Side-chain changes in a minibinder against a pentapeptide repeat protein

The target was a pentapeptide repeat-containing protein from the Terrabacteria group.

Target sequence: MAAVEPLHLVGEDRCGEDLRDLDFTGAVFERCELRHADLSGVRTSGAVFTACDLAGVDLSASVHDGTAFVNCRLEGARLSTARFVGCKLTGSELTATTLLGFEIDGGDWTYVNLRGTDLRRMRLAGLRLAHADLGGADLRGADLTGADLTGANVHGTRLRDAELTDARLDGVALADAELAGAVLDLGGAIRLAESLGAVVR

Starting binder sequence: MNEEELAEEMLEAIKKSEDALFEFLRALRFVLSEKGFSEEEVNKIAEEALKGNATKYLEKYKEEVFEFFEDKKRR

The predicted pose of the binder on its target:
């Protein structure tokens, strides 16, 4: 039986709209304007948002399974108690977001802009954060065990008491971060020494 | 300040600061997405900029990058 075709919106302006009744299963949004739209409490599965402007969108209490937000603007989005499972956030801007109770469970967060965000005590184990911009972000007490931080920007990032064991830190200038109490393995310690100009043999 | 002067200041900042480099990369990703580049193309260009080729792409897209930062000030 052919199901109802998934939504496919291109270049649509839905700013400020209540979109909570849409079926987001497999939905595709390309270059849409969705600023301040209400998506609170929605469930998305396998949806793809590409190059969309979602600034100020209400995604509070939403649940996303395998959904992609690629090169999207999510500045100021409300993400309180939202859950992203296996999602792709590649290149998306998440500055000024509201993150109380926000949960991430795996996925591809490469090139994401998380500057200045409050990520304290977040469970980020194994997350792909290569080339993420974490400048000024607060990651105190966060679990980054096994996370891929290759090439990430950590200038002014607060990593006090963060767990960085098994994290990939190639190309990360760890000396630019606040590291008091952070847990490093030997590889991480080598990266820290190198970021201070030491040669490790 | 005009776009040439902004480009020169940004180039100097990028040489000395990870924050400046990543600010440029954010602008660059936005510009490329607006022009319709695919995710793969955008990621490839971003990676090249990170590997020391930021000057190439700043020169190529300086007008759009200037507009990006001017628009950001107004928001």
């Amino acid at each position: 039986m052919a199901a109802v075709e998934p939504l496919h919106l291109v270049g649509e302006d839905r700013c400020g709209e209540d979109l909570r009744d849409l079926d987001f299963t497999g939905a595709v949004f390309e270059r849409c304007e969705l600023r301040h739209a209400d998506l609170s409490g929605v469930r998305t599965s396998g949806a793809v948002f590409t190059a969309c402007d979602l600034a100020g969108v209400d995604l509070s209490a939403s649940v996303h399974d395998g959904t992609a937000f690629v090169n999207c603007r999510l500045e100021g989005a409300r993400l309180s108690t939202a859950r992203f499972v296996g999602c792709k956030l590649t290149g998306s801007e998440l500055t000024a977001t509201t993150l109380l109770g926000f949960e991430i469970d795996g996925g591809d967060w490469t090139y994401v802009n998380l500057r200045g965000t409050d990520l304290r005590r977040m469970r980020l184990a194994g997350l792909r954060l290569a080339h993420a911009d974490l400048g000024g972000a607060d990651l105190r007490g966060a679990d980054l065990t096994g996370a891929d931080l290759t090439g990430a920007n950590v200038h002014g990032t607060r990593l006090r008491d963060a767990e960085l064991t098994d994290a990939r830190l190639d190309g990360v200038a760890l000396a630019d971060a606040e590291l008091a109490g952070a847990v490093l393995d030997l590889g991480g310690a080598i990266r820290l020494a190198e970021s201070l100009g030491a040669v490790v043999r | 300040m005009n776009e040439e002067e902004l480009a020169e200041e940004m180039l100097e900042a990028i040489k000395k600061s990870e924050d400046a480099l990543f600010e440029f990369l954010r602008a660059l990703r936005f510009v490329l997405s607006e022009k319709g580049f695919s995710e793969e193309e955008v990621n490839k260009i971003a990676e090249e900029a990170l590997k020391g080729n930021a000057t190439k792409y700043l020169e190529k897209y300086k007008e759009e990058v200037f507009e990006f930062f001017e628009d950001k000030k107004r928001r």

All structures and outcomes described here were predicted by computation, and none was measured in an experiment.

The first candidate carried E34R, in helix 2 of the binder. The starting design had no reliable placement on the target, so the glutamate's partners were unknown. Predicted affinity rose sharply, and this candidate became the template, the best design so far and the basis for further changes. The arginine formed a salt bridge with target E33, hydrogen-bonded to the backbone of target A51, and lay against target R31 and A51. Reversing the charge probably turned a repulsion from E33 into an attraction.

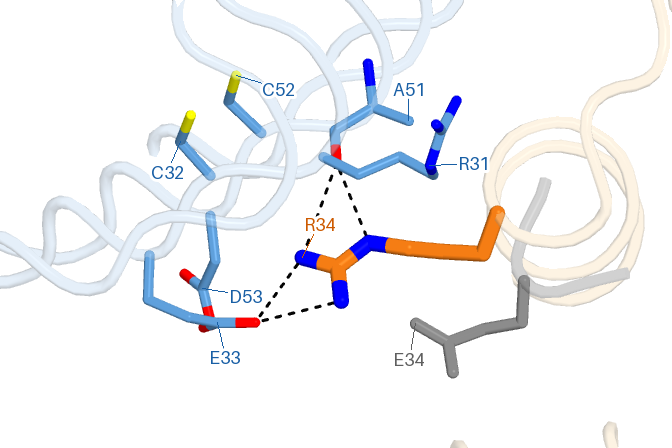
E34R near target R31, E33 and A51, with the old side chain gray, the new one orange and target residues blue. These views use one predicted model apiece and draw its polar contacts as dashes; the discussion ignores those that don't recur across predictions.

In helix 3, E39A removed a glutamate that rested on target V70 and formed a salt bridge with target K88. The candidate scored far below the template. It could no longer be placed with confidence, which suggested that the charge pair helped to fix the binder's position.

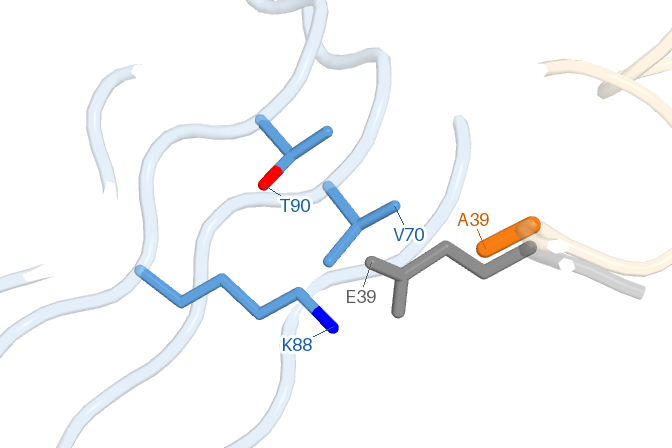
E39A beside target V70, K88 and T90.

R75A shortened the binder's terminal residue, which paired with target D53 but also lay near the positive target residues R35 and R73. Predicted affinity was essentially unchanged, and the template was kept. The alanine only grazed target H36, and some helix 2 contacts shifted. The lost attraction and the relieved repulsion may have cancelled.

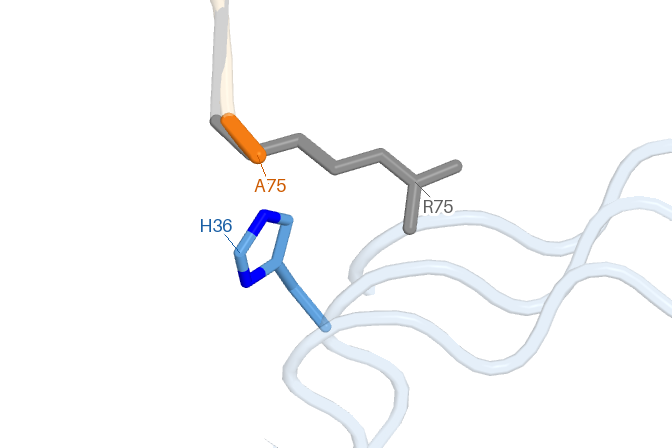
R75A near target H36, with the earlier binder overlaid on the new pose.

N43I replaced a helix 3 asparagine that lay against target Y111. This candidate underperformed the template in silico by a wide margin. No dependable binding arrangement emerged, so contacts could not explain the loss, although a branched, nonpolar side chain may have suited the site less than a small polar one.

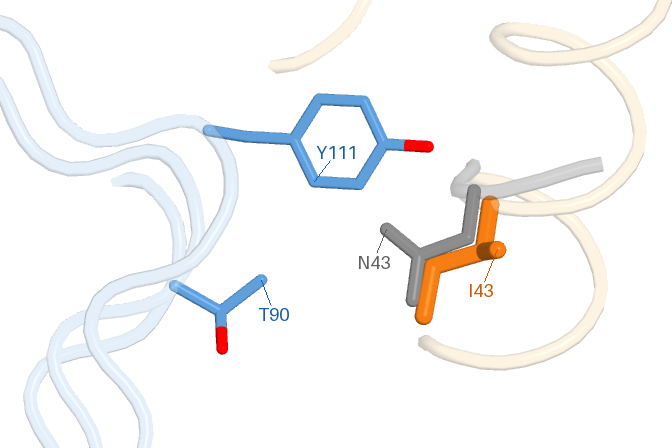
N43I beside target T90 and Y111.

E39K put lysine in place of the binder glutamate that met target V70 and K88. Predicted affinity fell steeply, and the binder's placement became uncertain. Lysine would have faced a like charge in K88, but since alanine had also been costly, the missing carboxylate was the simplest explanation for both.

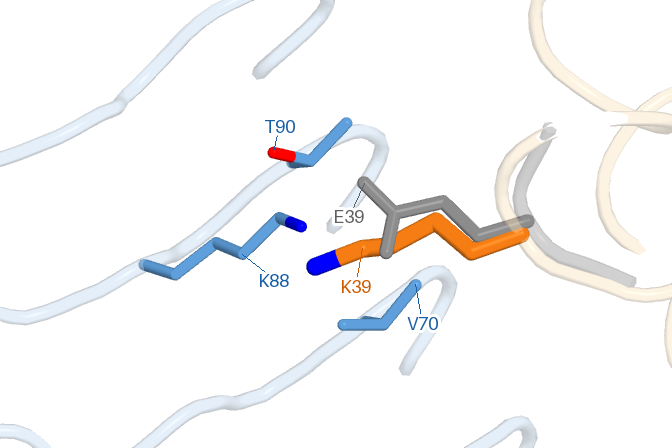
E39K overlaid on the template's pose, near target V70, K88 and T90.

E18L altered a helix 2 glutamate that only brushed target A152 and N153. The candidate scored far below the template and had no well-defined position on the target. Such faint contacts did not account for so large an effect.

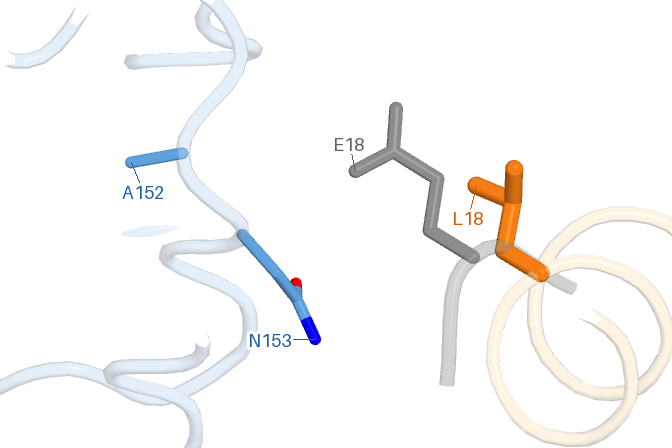
E18L overlaid on the template's pose, near target A152 and N153.

In helix 4, F68Y added a hydroxyl to a ring that leaned on target R73. Predicted affinity was higher, and the change entered the template. The tyrosine kept the same contact, so the cause was not evident. Its hydroxyl may have been better suited to the charged surroundings, which included target E93.

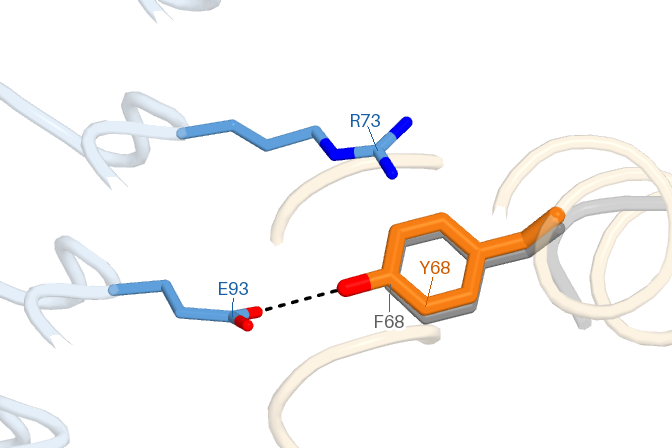
F68Y beside target R73 and E93.

A46I enlarged a helix 3 alanine that just reached target Y111. The candidate underperformed in silico. Isoleucine found no lasting partner, and binder D19 lost its hydrogen bond to target N153 and its packing against target H155, while also moving away from the like charge of target D133. The added bulk possibly shifted the binder.

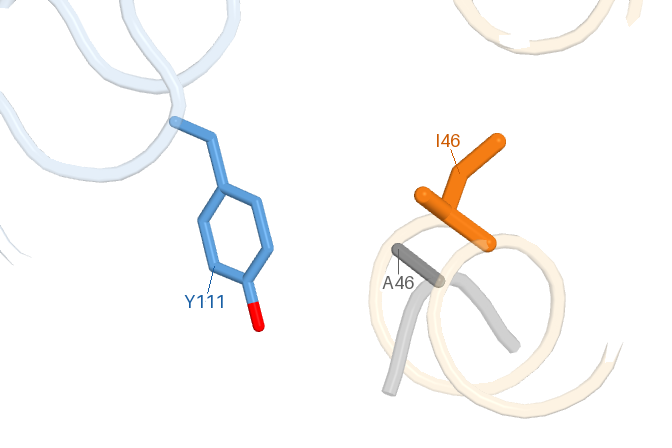
A46I near target Y111.

R26T exchanged a helix 2 arginine that lay across target E93 and N113 and formed a salt bridge with target D133. Predicted affinity rose greatly, making this candidate the template. Threonine kept the contact with E93 and hydrogen-bonded to N113. Binder D19 also gained a hydrogen bond to target H155, and binder K72 settled against target E75. A short polar residue probably let the helix seat better, which outweighed the lost salt bridge.

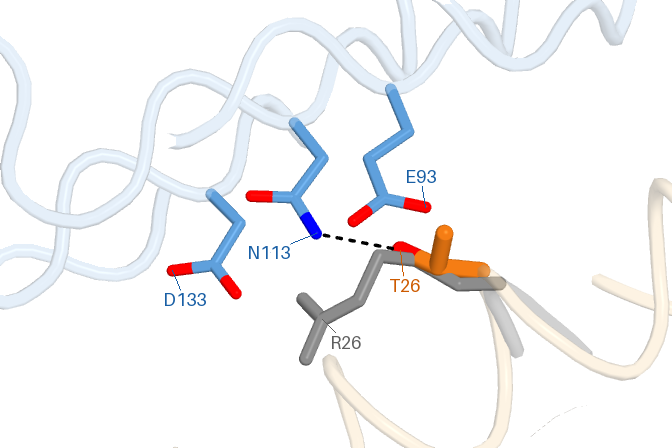
R26T among target E93, N113 and D133.

E23Q neutralized a helix 2 glutamate in marginal contact with target D133. The candidate scored below the template. Glutamine packed against target R115, and binder Y68 gained a backbone hydrogen bond with target R73, but binder D19 lost its packing on R115 and its hydrogen bond to target H155. Disturbing D19 may have cost more than the new contacts returned.

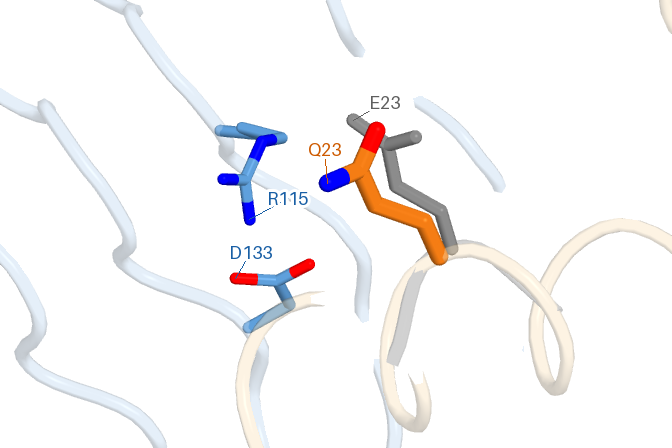
E23Q beside target R115 and D133.

L25I swapped a helix 2 leucine, which had no persistent target contact, for its isomer. Predicted affinity held about level, and the leucine was retained. Isoleucine likewise stayed clear of the target, probably the reason it mattered little, although binder E23 came to rest on target R115.

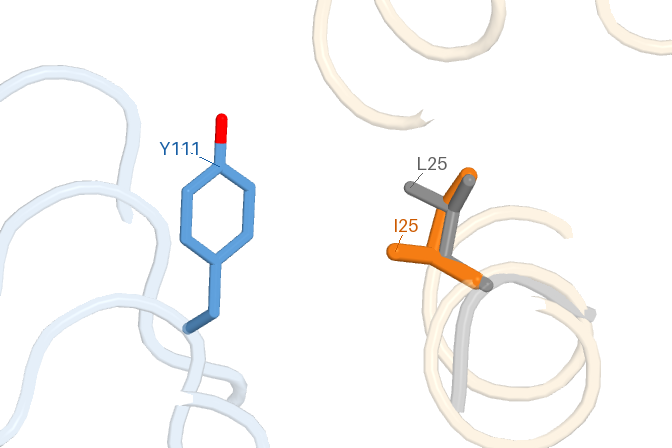
L25I near target Y111.

A46S+T55E changed one residue in helix 3 and one in helix 4, neither in steady contact with the target. The pair outperformed the template in silico, and both changes were carried forward. Serine packed against target Y111, as did binder L25, while binder E23 met target R115 and the new E55 stayed off the interface. Binder S33 gave up packing on target A51 and a hydrogen bond to target N71, and binder E47 lost one to Y111. Small serine may have fitted beside Y111 where isoleucine had not, but neither change was tested alone, so neither could be credited.

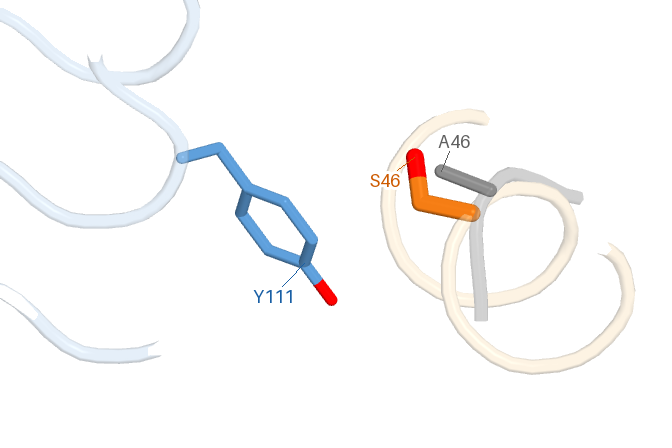
A46S beside target Y111.

E23I replaced the binder glutamate that by now lay against target R115 and formed a salt bridge with it. Predicted affinity was much lower. Isoleucine made no stable contact, binder F30 lost its packing on target A51 and R73, and binder K72 no longer rested on target E75. Together with E23Q, this suggested that the position favored a negative charge and tolerated a polar substitute better than a hydrophobic one.

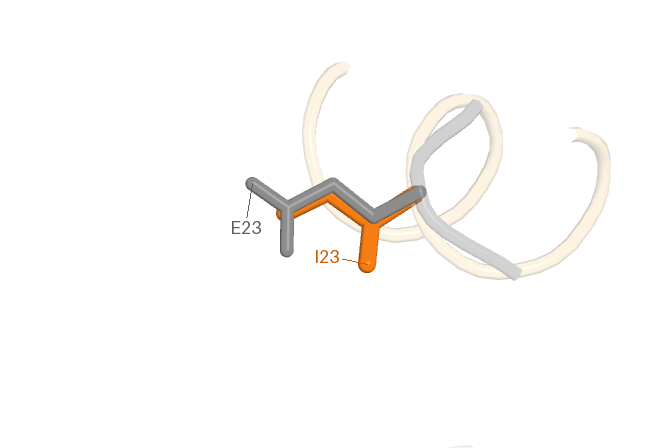
E23I with the earlier binder overlaid on the new pose and no target residue near enough to draw.

R29S trimmed a helix 2 arginine that stretched over target N71, G91 and Y111 and hydrogen-bonded to N71. Predicted affinity fell. Serine scarcely reached N71 and G91, and packing was lost between binder L25 and Y111 and between binder T26 and target N113. The arginine's length was probably needed to span this patch.

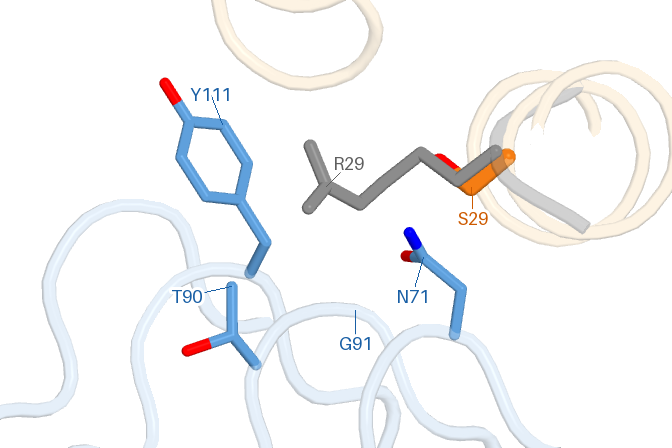
R29S near target N71, G91 and Y111.

N43L placed leucine at the helix 3 asparagine, which in this template only skimmed target Y111. The candidate scored below the template. Leucine packed against target T90 and Y111, but binder R29 left target N71 and hydrogen-bonded to the Y111 backbone. Binder E47 regained its bond to Y111, whereas binder L25 lost contact with it. A hydrophobic residue here, whether leucine or isoleucine, may have unsettled its neighbors.

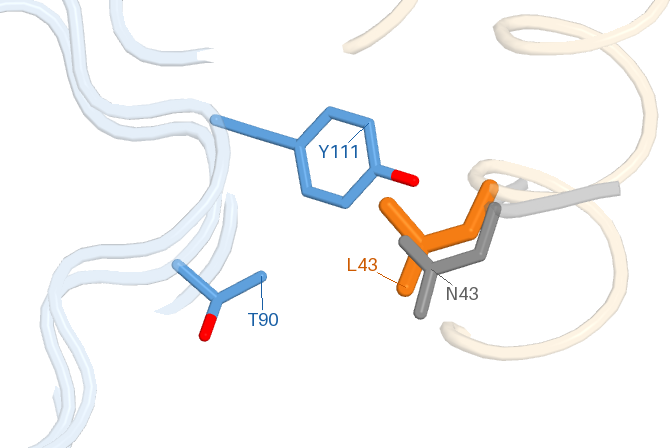
N43L beside target T90 and Y111.

The best design overall carried R26T+E34R+A46S+T55E+F68Y. It scored far above the starting design, and its interface was predicted with confidence.

Final binder sequence: MNEEELAEEMLEAIKKSEDALFEFLTALRFVLSRKGFSEEEVNKISEEALKGNAEKYLEKYKEEVFEYFEDKKRR

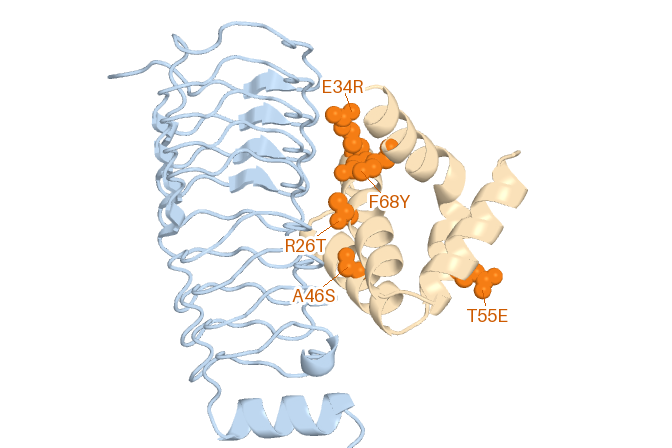
The final complex, with the target pale blue, the binder pale orange and side chains that differ from the start as orange spheres.

The predictions favored an interface carried by binder helix 2, with charges matched to the target's loops. They preferred arginine at 34 for target E33, glutamate at 23 for target R115, a long arginine at 29 across target N71, G91 and Y111, and a short polar threonine at 26 for target N113. Binder D19 added hydrogen bonds to target N153 and H155, and binder F22 and F30 supplied aromatic packing, although these three were never varied. In helix 3, the predictions favored glutamate at 39 for target K88 and small or polar residues at 43 and 46 beside target Y111. In helix 4, they favored tyrosine at 68, which in the final model lay on target R73 and hydrogen-bonded to target E93.

Predicted affinity suffered when the acid at binder position 23 or 39 was removed, when position 29 was shortened, or when a bulky aliphatic residue was placed at 18, 23, 43 or 46. Glutamate at 34 and arginine at 26 were also disfavored, the latter despite its salt bridge.